# Editing a minibinder against an archaeal PadR regulator

A tryptophan sits on a helix of the target, an archaeal PadR family transcriptional regulator, amid leucines, lysines and arginines. A 78-residue helical minibinder is modelled against this surface. All structures and outcomes here come from computer prediction, not from experiment.

Target sequence: MLEKGSSPHPPRQMRFKLLILWILHQQPLHGYGILKKLEALSPASRKPTSGVIYTTLRRMEEHSVLTSEWEEKKGKKDRRIYHVTDKGEKLLKRGLLWLKKRIHVVQEMIKYYDRVFGEDANAESLSWED

Starting binder: GELSLAELLEANPDEDPDVLFERGYRLFLDAARNGTNEAVIRDFVRYFPEKEDLLVWFDATPEEVEIWERVAERVRAQ

Folding the sequences together gives this model.
């Protein structure tokens, strides 16, 4: 059994926070919908648990990064629908801009190639001269 | 045929947001604790200028928030 002493801090799972903001920025969703999208966007070895995701959503709402409201069905509360707030949008933008600066050199060279040559991601047939 | 985000993450573990955020945060904390690498400190504070940035992104401990508060105050005063 491996000791936890060699890893003093658990992973902060910033990936889920980033993905939650990214998903909800595109459209408001209920918690189960968010979980399903996170599962689809996660490698098999790193799939989220519902407990972790709902705890994360609660914390983000506590910090006013998200808001939620009940969606009613047949006059009864059905599901909570989450929205990104203006604060959450700023947090997402700043986080992504910071990550952009940390992208690997090769990725920047590929972006340059796409800009300069007008190449889109769908170009399949490239001729290389040697 | 484009690769999904999940497939890209498996193929490119060093580009995982968890890895990138963690590396940058550790660099910041080291710089702030040691009083070195002012450029790293200023860059971090520029993109994470509010307490909520630390609490939401990094689940910052009270100690880490205190460290950040000191350097953020200094950076804003400059």
């Amino acid at each position: 059994m491996l000791e936890k002493g060699s890893s003093p801090h658990p992973p902060r799972q910033m990936r889920f926070k980033l993905l939650i903001l990214w998903i909800l920025h595109q459209q408001p969703l209920h918690g189960y919908g968010i979980l399903k999208k996170l599962e689809a966007l996660s490698p098999a070895s790193r799939k989220p648990t519902s407990g972790v995701i709902y705890t994360t959503l609660r914390r983000m709402e506590e910090h006013s990064v998200l808001t939620s409201e009940w969606e009613e069905k047949k006059g009864k509360k059905d599901r909570r629908i989450y929205h990104v707030t203006d604060k959450g949008e700023k947090l997402l933008k700043r986080g992504l801009l910071w990550l952009k600066k940390r992208i690997h050199v090769v990725q920047e060279m590929i972006k340059y190639y796409d800009r300069v040559f007008g190449e889109d991601a769908n170009a399949e047939s490239l001729s290389w001269e040697d | 045929g484009e690769l999904s985000l999940a497939e890209l993450l498996e193929a490119n573990p060093d580009e995982d947001p968890d890895v990138l955020f963690e590396r940058g945060y550790r660099l910041f904390l080291d710089a702030a604790r040691n009083g070195t690498n002012e450029a790293v400190i200023r860059d971090f504070v520029r993109y994470f200028p509010e307490k909520e940035d630390l609490l939401v992104w990094f689940d910052a401990t009270p100690e880490e928030v205190e460290i950040w508060e000191r350097v953020a105050e200094r950076v804003r005063a400059q």

Each mutant is made from the working design, the best so far, and replaces it only by outperforming it. Edits always refer to binder residues.

## V56->F

What does a larger hydrophobic residue do in helix 4? Predicted affinity increases, and F56 is carried forward. Valine touches target H63, V65 and L91. Phenylalanine gives up H63, adds side-chain contact with K17, L21 and M60, and keeps the backbone hydrogen bond to K17. The ring probably fills this largely nonpolar pocket better.

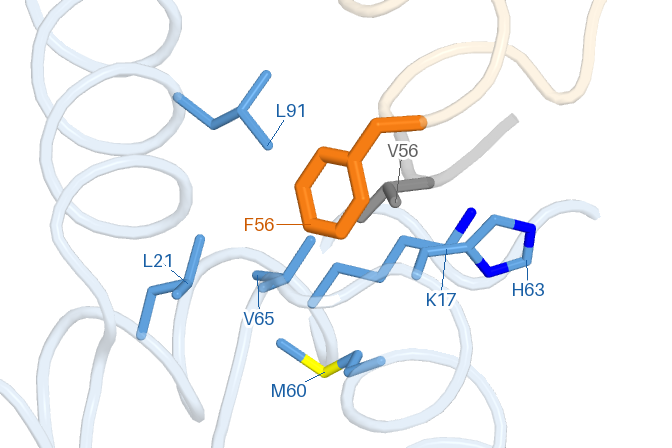
V56->F beside target K17, L21, M60, H63, V65 and L91, with the old side chain gray, the new one orange and target residues blue. Only one of the repeated predictions is pictured each time, with dashes for its possible hydrogen bonds; a bond that most other predictions lack is treated as absent in the text.

## F44->W, P49->Q and F56->D

How does a larger ring fare alongside two polar substitutions? The mutant is a far poorer predicted binder, with no reliable pose. In the working design, F44 meets target W98, P49 meets R94, and F56 occupies its pocket. Burying aspartate there is plausibly costly, but the three edits cannot be separated.

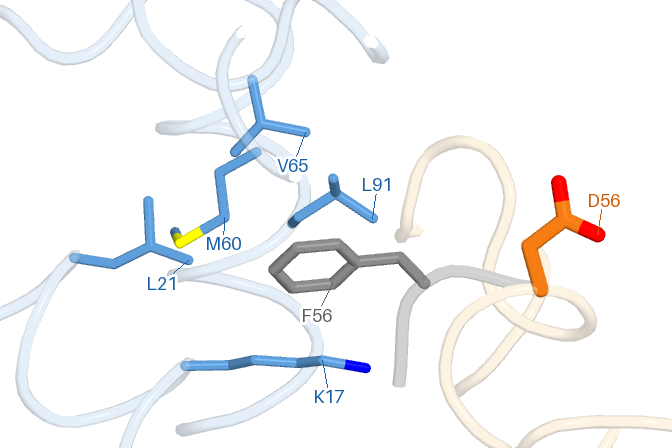
F56->D, laid onto the earlier pose, with target K17, L21, M60, V65 and L91.

## F21->I

What follows when an aromatic residue in helix 2 becomes aliphatic? Predicted affinity decreases sharply. F21 touches target M14, G95, W98 and L99, whereas isoleucine reaches only M14 and L99. Glycine leaves room on a helix surface, and a flat ring seems better shaped to cover it and meet the tryptophan.

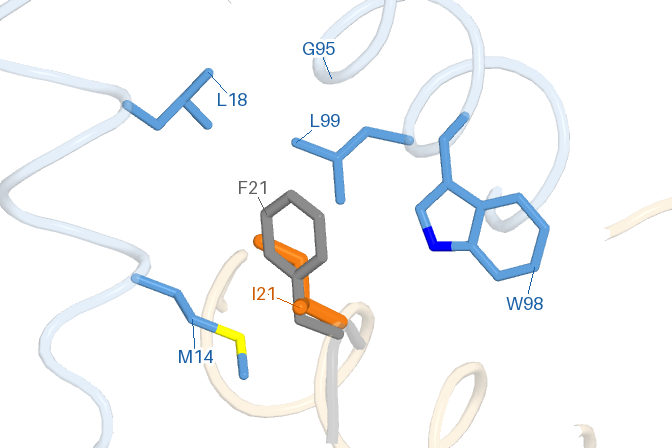
F21->I with target M14, L18, G95, W98 and L99.

## F48->Y

What difference does a hydroxyl make to this loop residue? The mutant underperforms badly in silico. F48 rests against target W98, but tyrosine only grazes it. The binder shifts, and helix 1 loses contact with target L41 and S42. The site may lack room or a polar partner for the hydroxyl.

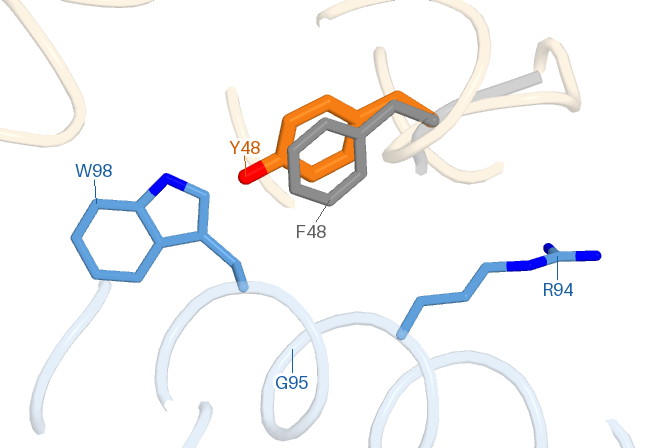
F48->Y with target R94, G95 and W98.

## Y25->F, E50->D and E52->Y

What comes of removing a hydroxyl and altering two glutamates? Predicted affinity falls steeply, and no dependable pose emerges. Y25 only brushes target R12 and W98, but loop residue E50 forms salt bridges with K90 and R94, and E52 in helix 4 with K87. Shortening one acid and replacing the other could disrupt these pairs, though no edit is isolated.

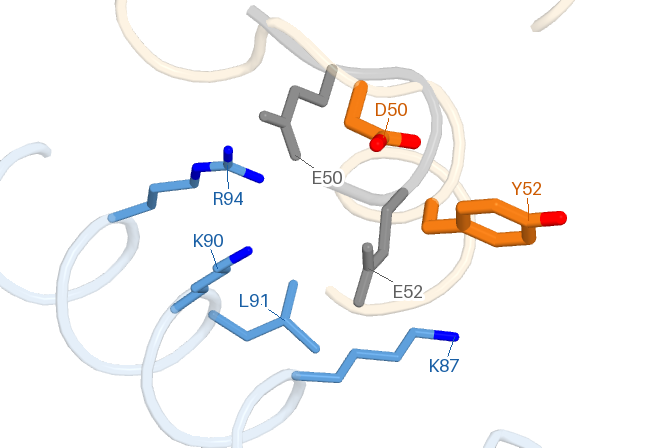
E52->Y and E50->D with target K87, K90, L91 and R94.

## Y25->P, D59->L and E64->M

How does the design respond to a proline and two hydrophobic replacements? It becomes a much poorer predicted binder, without a trustworthy pose. The edits remove the salt bridges from D59 to target K17 and from E64 to target R12, while proline may distort helix 2. Any of these could contribute.

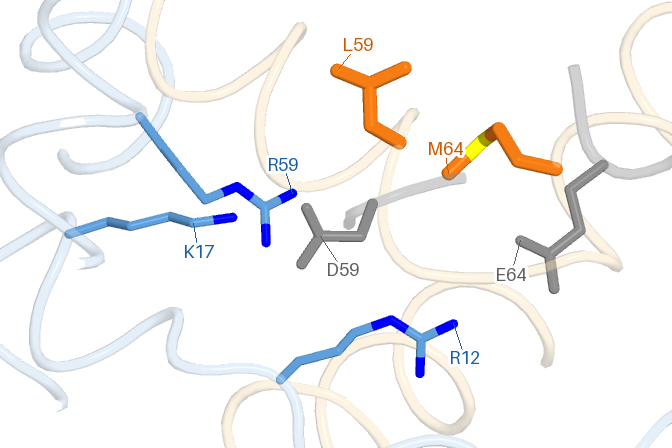
D59->L and E64->M, laid onto the earlier pose, with target R12, K17 and R59.

## D59->R

What does reversing this loop charge do? Predicted affinity decreases. Aspartate pairs with target K17. Arginine instead hydrogen bonds to the backbone of target P11 and touches R12, but brings positive charge close to the target's K17 and R59. Repulsion and the lost salt bridge probably outweigh the new contacts.

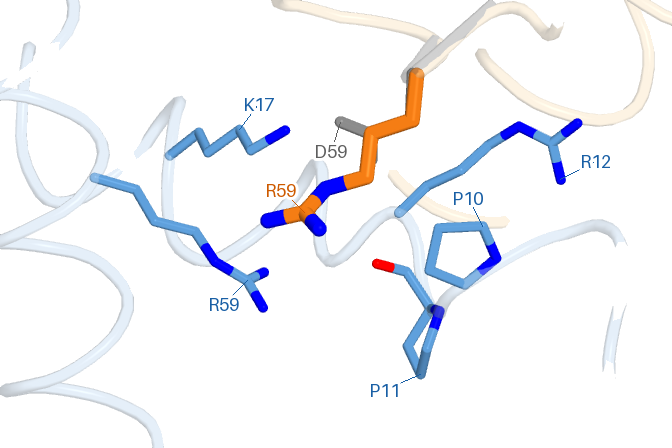
D59->R with target P10, P11, R12, K17 and R59.

## E10->R

And a charge reversal in helix 1? Predicted affinity is about the same, so E10 stays. Glutamate touches target P43, while arginine touches L41 and hydrogen bonds to its backbone. Binder L5 and A6 lose contacts nearby, so the changes may cancel, or this edge may matter little.

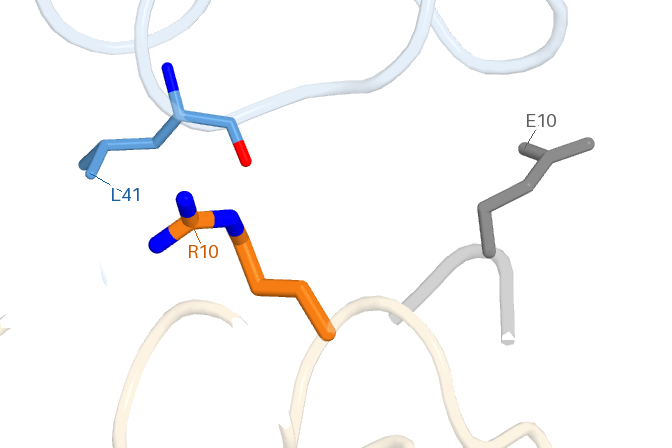
E10->R beside target L41, with the old binder laid onto the new pose.

## P49->K

What happens when a loop proline becomes lysine? The mutant underperforms in silico. Proline lies against target R94, whereas lysine finds no lasting partner. Binder D53 also loses packing with R94, and F44 and F58 with W98. Proline may hold the loop in shape, and lysine's charge is an unlikely match for this basic patch.

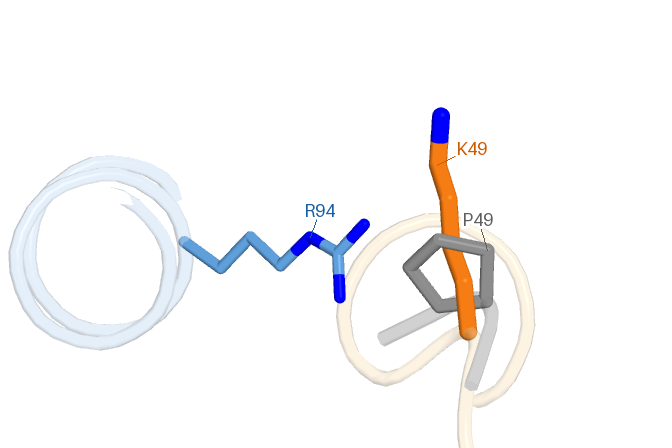
P49->K with target R94.

## E15->D, P17->I and E22->Y

How do three edits around the start of helix 2 fare? The mutant is a better predicted binder, and all three are carried forward. Neither acid at loop position 15 contacts the target steadily. I17 keeps proline's contact with target R15 but loses L18. Y22 trades a salt bridge to target R12 for packing against P10 and M14, while helix 1 loses contacts. The new aromatic packing may help, but the credit belongs to the set.

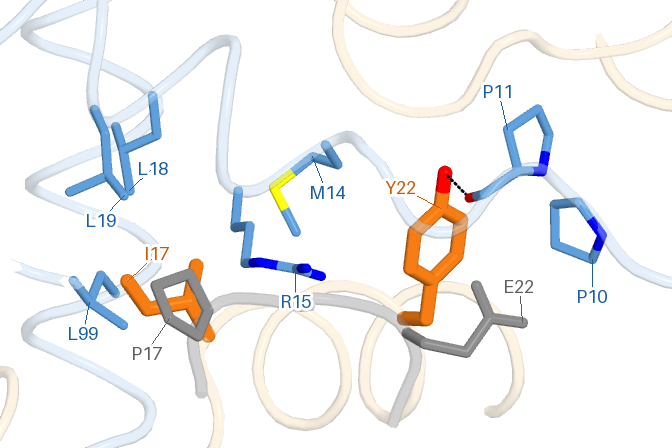
P17->I and E22->Y with target P10, P11, M14, R15, L18, L19 and L99.

## L8->A, D15->E and D43->P

What is the effect of editing three residues with little target contact? Predicted affinity decreases. Positions 8 and 15 have no steady partner before or after, and proline loses the faint contact of D43 with target W98 and K101. Contacts explain little here, although proline could disturb helix 3.

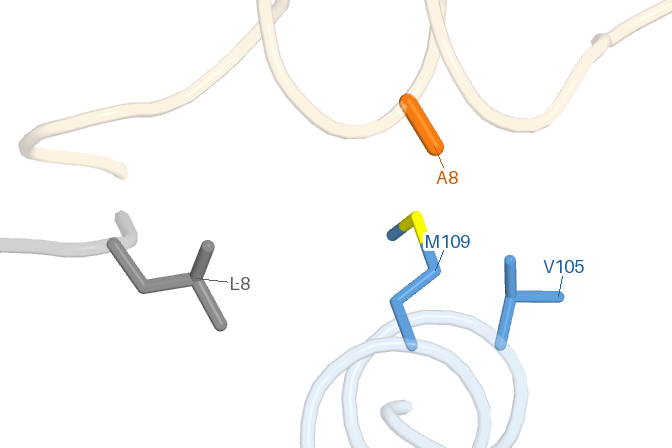
L8->A near target V105 and M109, with the old binder laid onto the new pose.

## R23->K

What does exchanging one basic residue for another do in helix 2? The mutant performs about equally in silico and is not kept. Arginine grazes target R102, and lysine has no steady contact. Binder D18 loses its salt bridge to target R15 without evident cost. The charge at position 23 is unchanged, which may explain the tie.

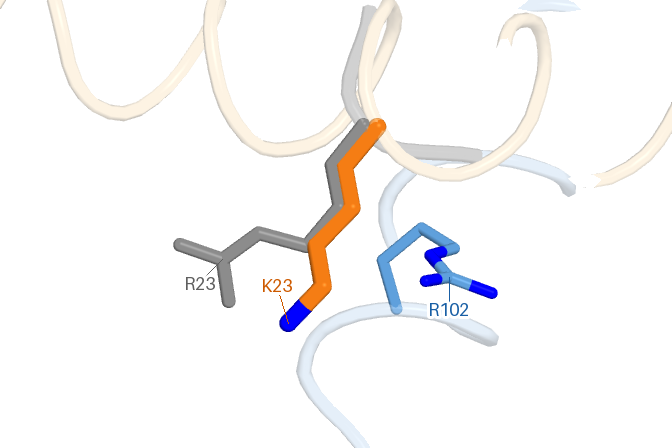
R23->K with target R102.

## L20->V

How does a shorter side chain fare in helix 2? The mutant is a poorer predicted binder. Leucine spans target L99 and R102, but valine reaches only R102. The lost hydrophobic contact is a likely cause, and valine is also less comfortable in a helix.

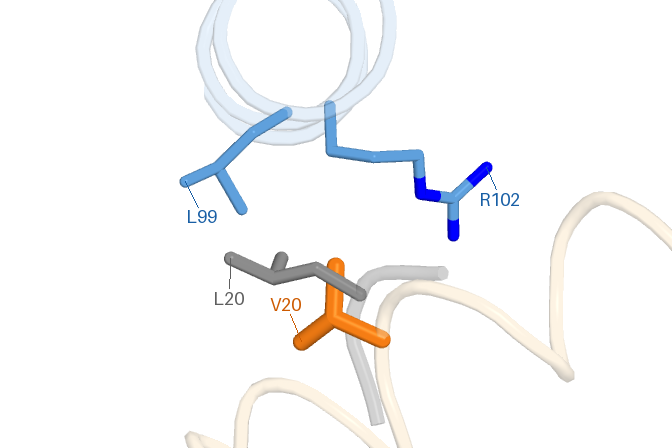
L20->V with target L99 and R102.

## F58->A

What results from removing a ring in helix 4? Predicted affinity decreases. F58 only skims target W98, and alanine has no stable contact. Yet the pose moves: binder F21 leaves target G95, and binder W57 loses its hydrogen bond to the L91 backbone. F58 may therefore act by positioning other residues.

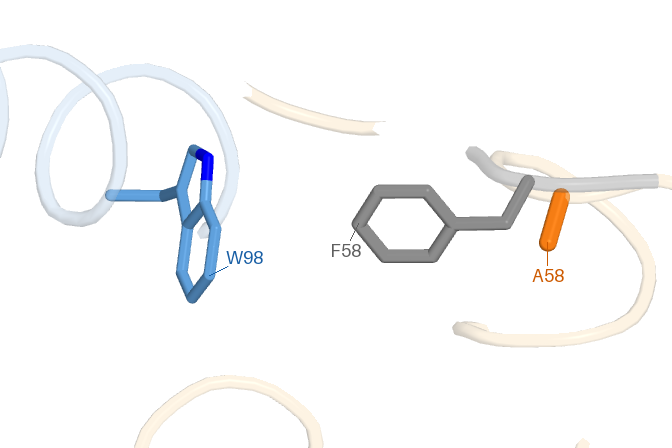
F58->A with target W98.

## E50->V

What if this loop acid turns hydrophobic? The mutant underperforms in silico. Glutamate forms salt bridges with target K90 and R94 and lies along R94, which valine hardly reaches. The binder's R46 also ends up near the like charge of target K101. Losing the charge pairs is the simplest explanation.

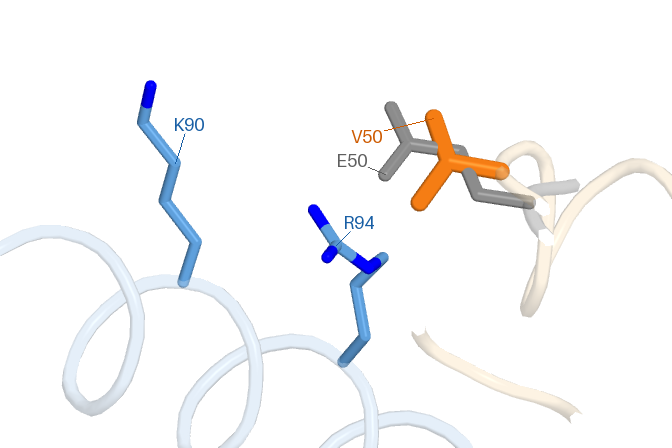
E50->V with target K90 and R94.

## R23->Q

What does a neutral polar residue do at position 23? Predicted affinity increases, and Q23 is carried forward. Like arginine, glutamine only brushes target R102, while binder D43 gains a salt bridge to target K101. Since lysine made no difference, removing positive charge near R102 may be what helps.

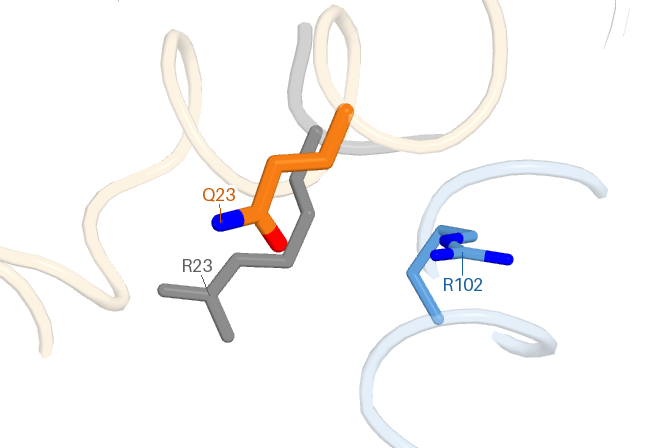
R23->Q with target R102.

## P49->W, E50->Y and F56->Q

How do two loop aromatics combine with a polar residue in helix 4? The mutant is a far poorer predicted binder, and its pose shifts. W49 loses proline's contact with target R94, and Y50 loses the salt bridges to K90 and R94. Q56 keeps the backbone hydrogen bond to K17 but nestles only against H63 and L91. All three losses plausibly contribute.

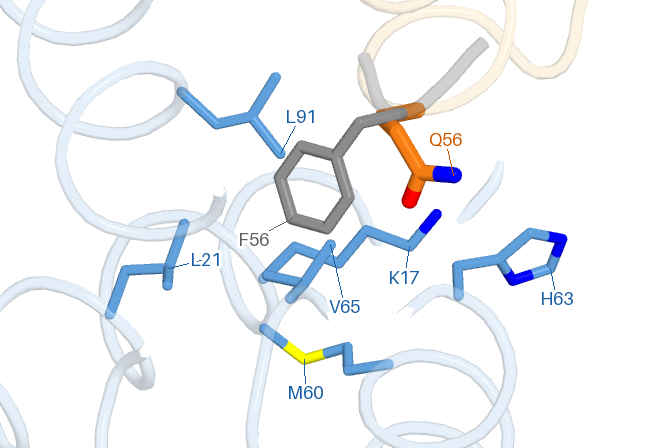
F56->Q with target K17, L21, M60, H63, V65 and L91.

## L27->E

What does an added acid do in helix 2? Predicted affinity is essentially unchanged, so L27 stays. Leucine grazes target R102, whereas glutamate forms a salt bridge with it and the pose shifts. The bridge may gain little because both charges must give up some water.

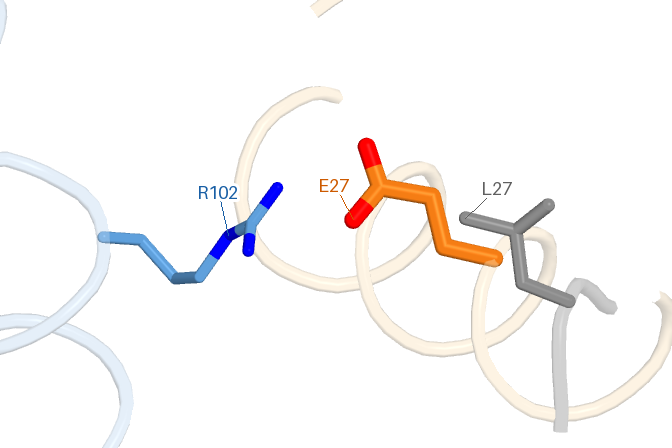
L27->E with target R102.

## F44->L

How does leucine compare with phenylalanine in helix 3? The two are roughly level in silico, and F44 stays. Both lie against target W98, although the pose shifts. Hydrophobic contact seems sufficient here, even without a ring.

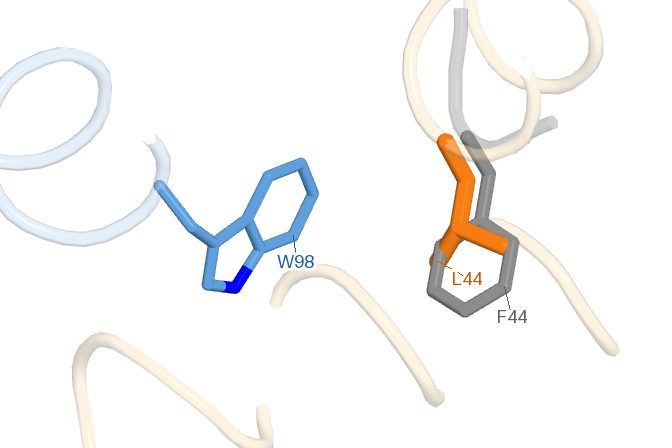
F44->L with target W98.

## What this target wants from a binder

The best design carries E15->D, P17->I, E22->Y, R23->Q and V56->F. It is a far better predicted binder than the start, with a confidently modelled interface.

Final binder: GELSLAELLEANPDDDIDVLFYQGYRLFLDAARNGTNEAVIRDFVRYFPEKEDLLFWFDATPEEVEIWERVAERVRAQ

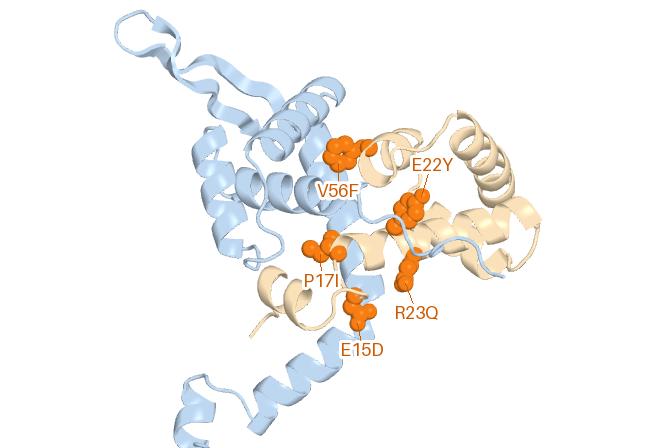
The final complex, with the target pale blue, the binder pale orange and side chains that differ from the start as orange spheres.

The predictions favor a hydrophobic center around target W98, formed by binder F21, F44, Y47 and F48. Phenylalanine is preferred at 21 and 48, while 44 tolerates leucine. A second patch, around target L21 and L91, holds binder F56 and the untested W57. L20, P49 and F58 are worth retaining.

Around this center, the predictions favor acids facing the target's basic residues, notably E50 opposite K90 and R94, and D59 opposite K17, though an extra salt bridge need not help. They disfavor positive charge at binder positions 23, 49 and 59, a hydroxyl on the ring at 48, and smaller side chains at 20, 21, 56 and 58.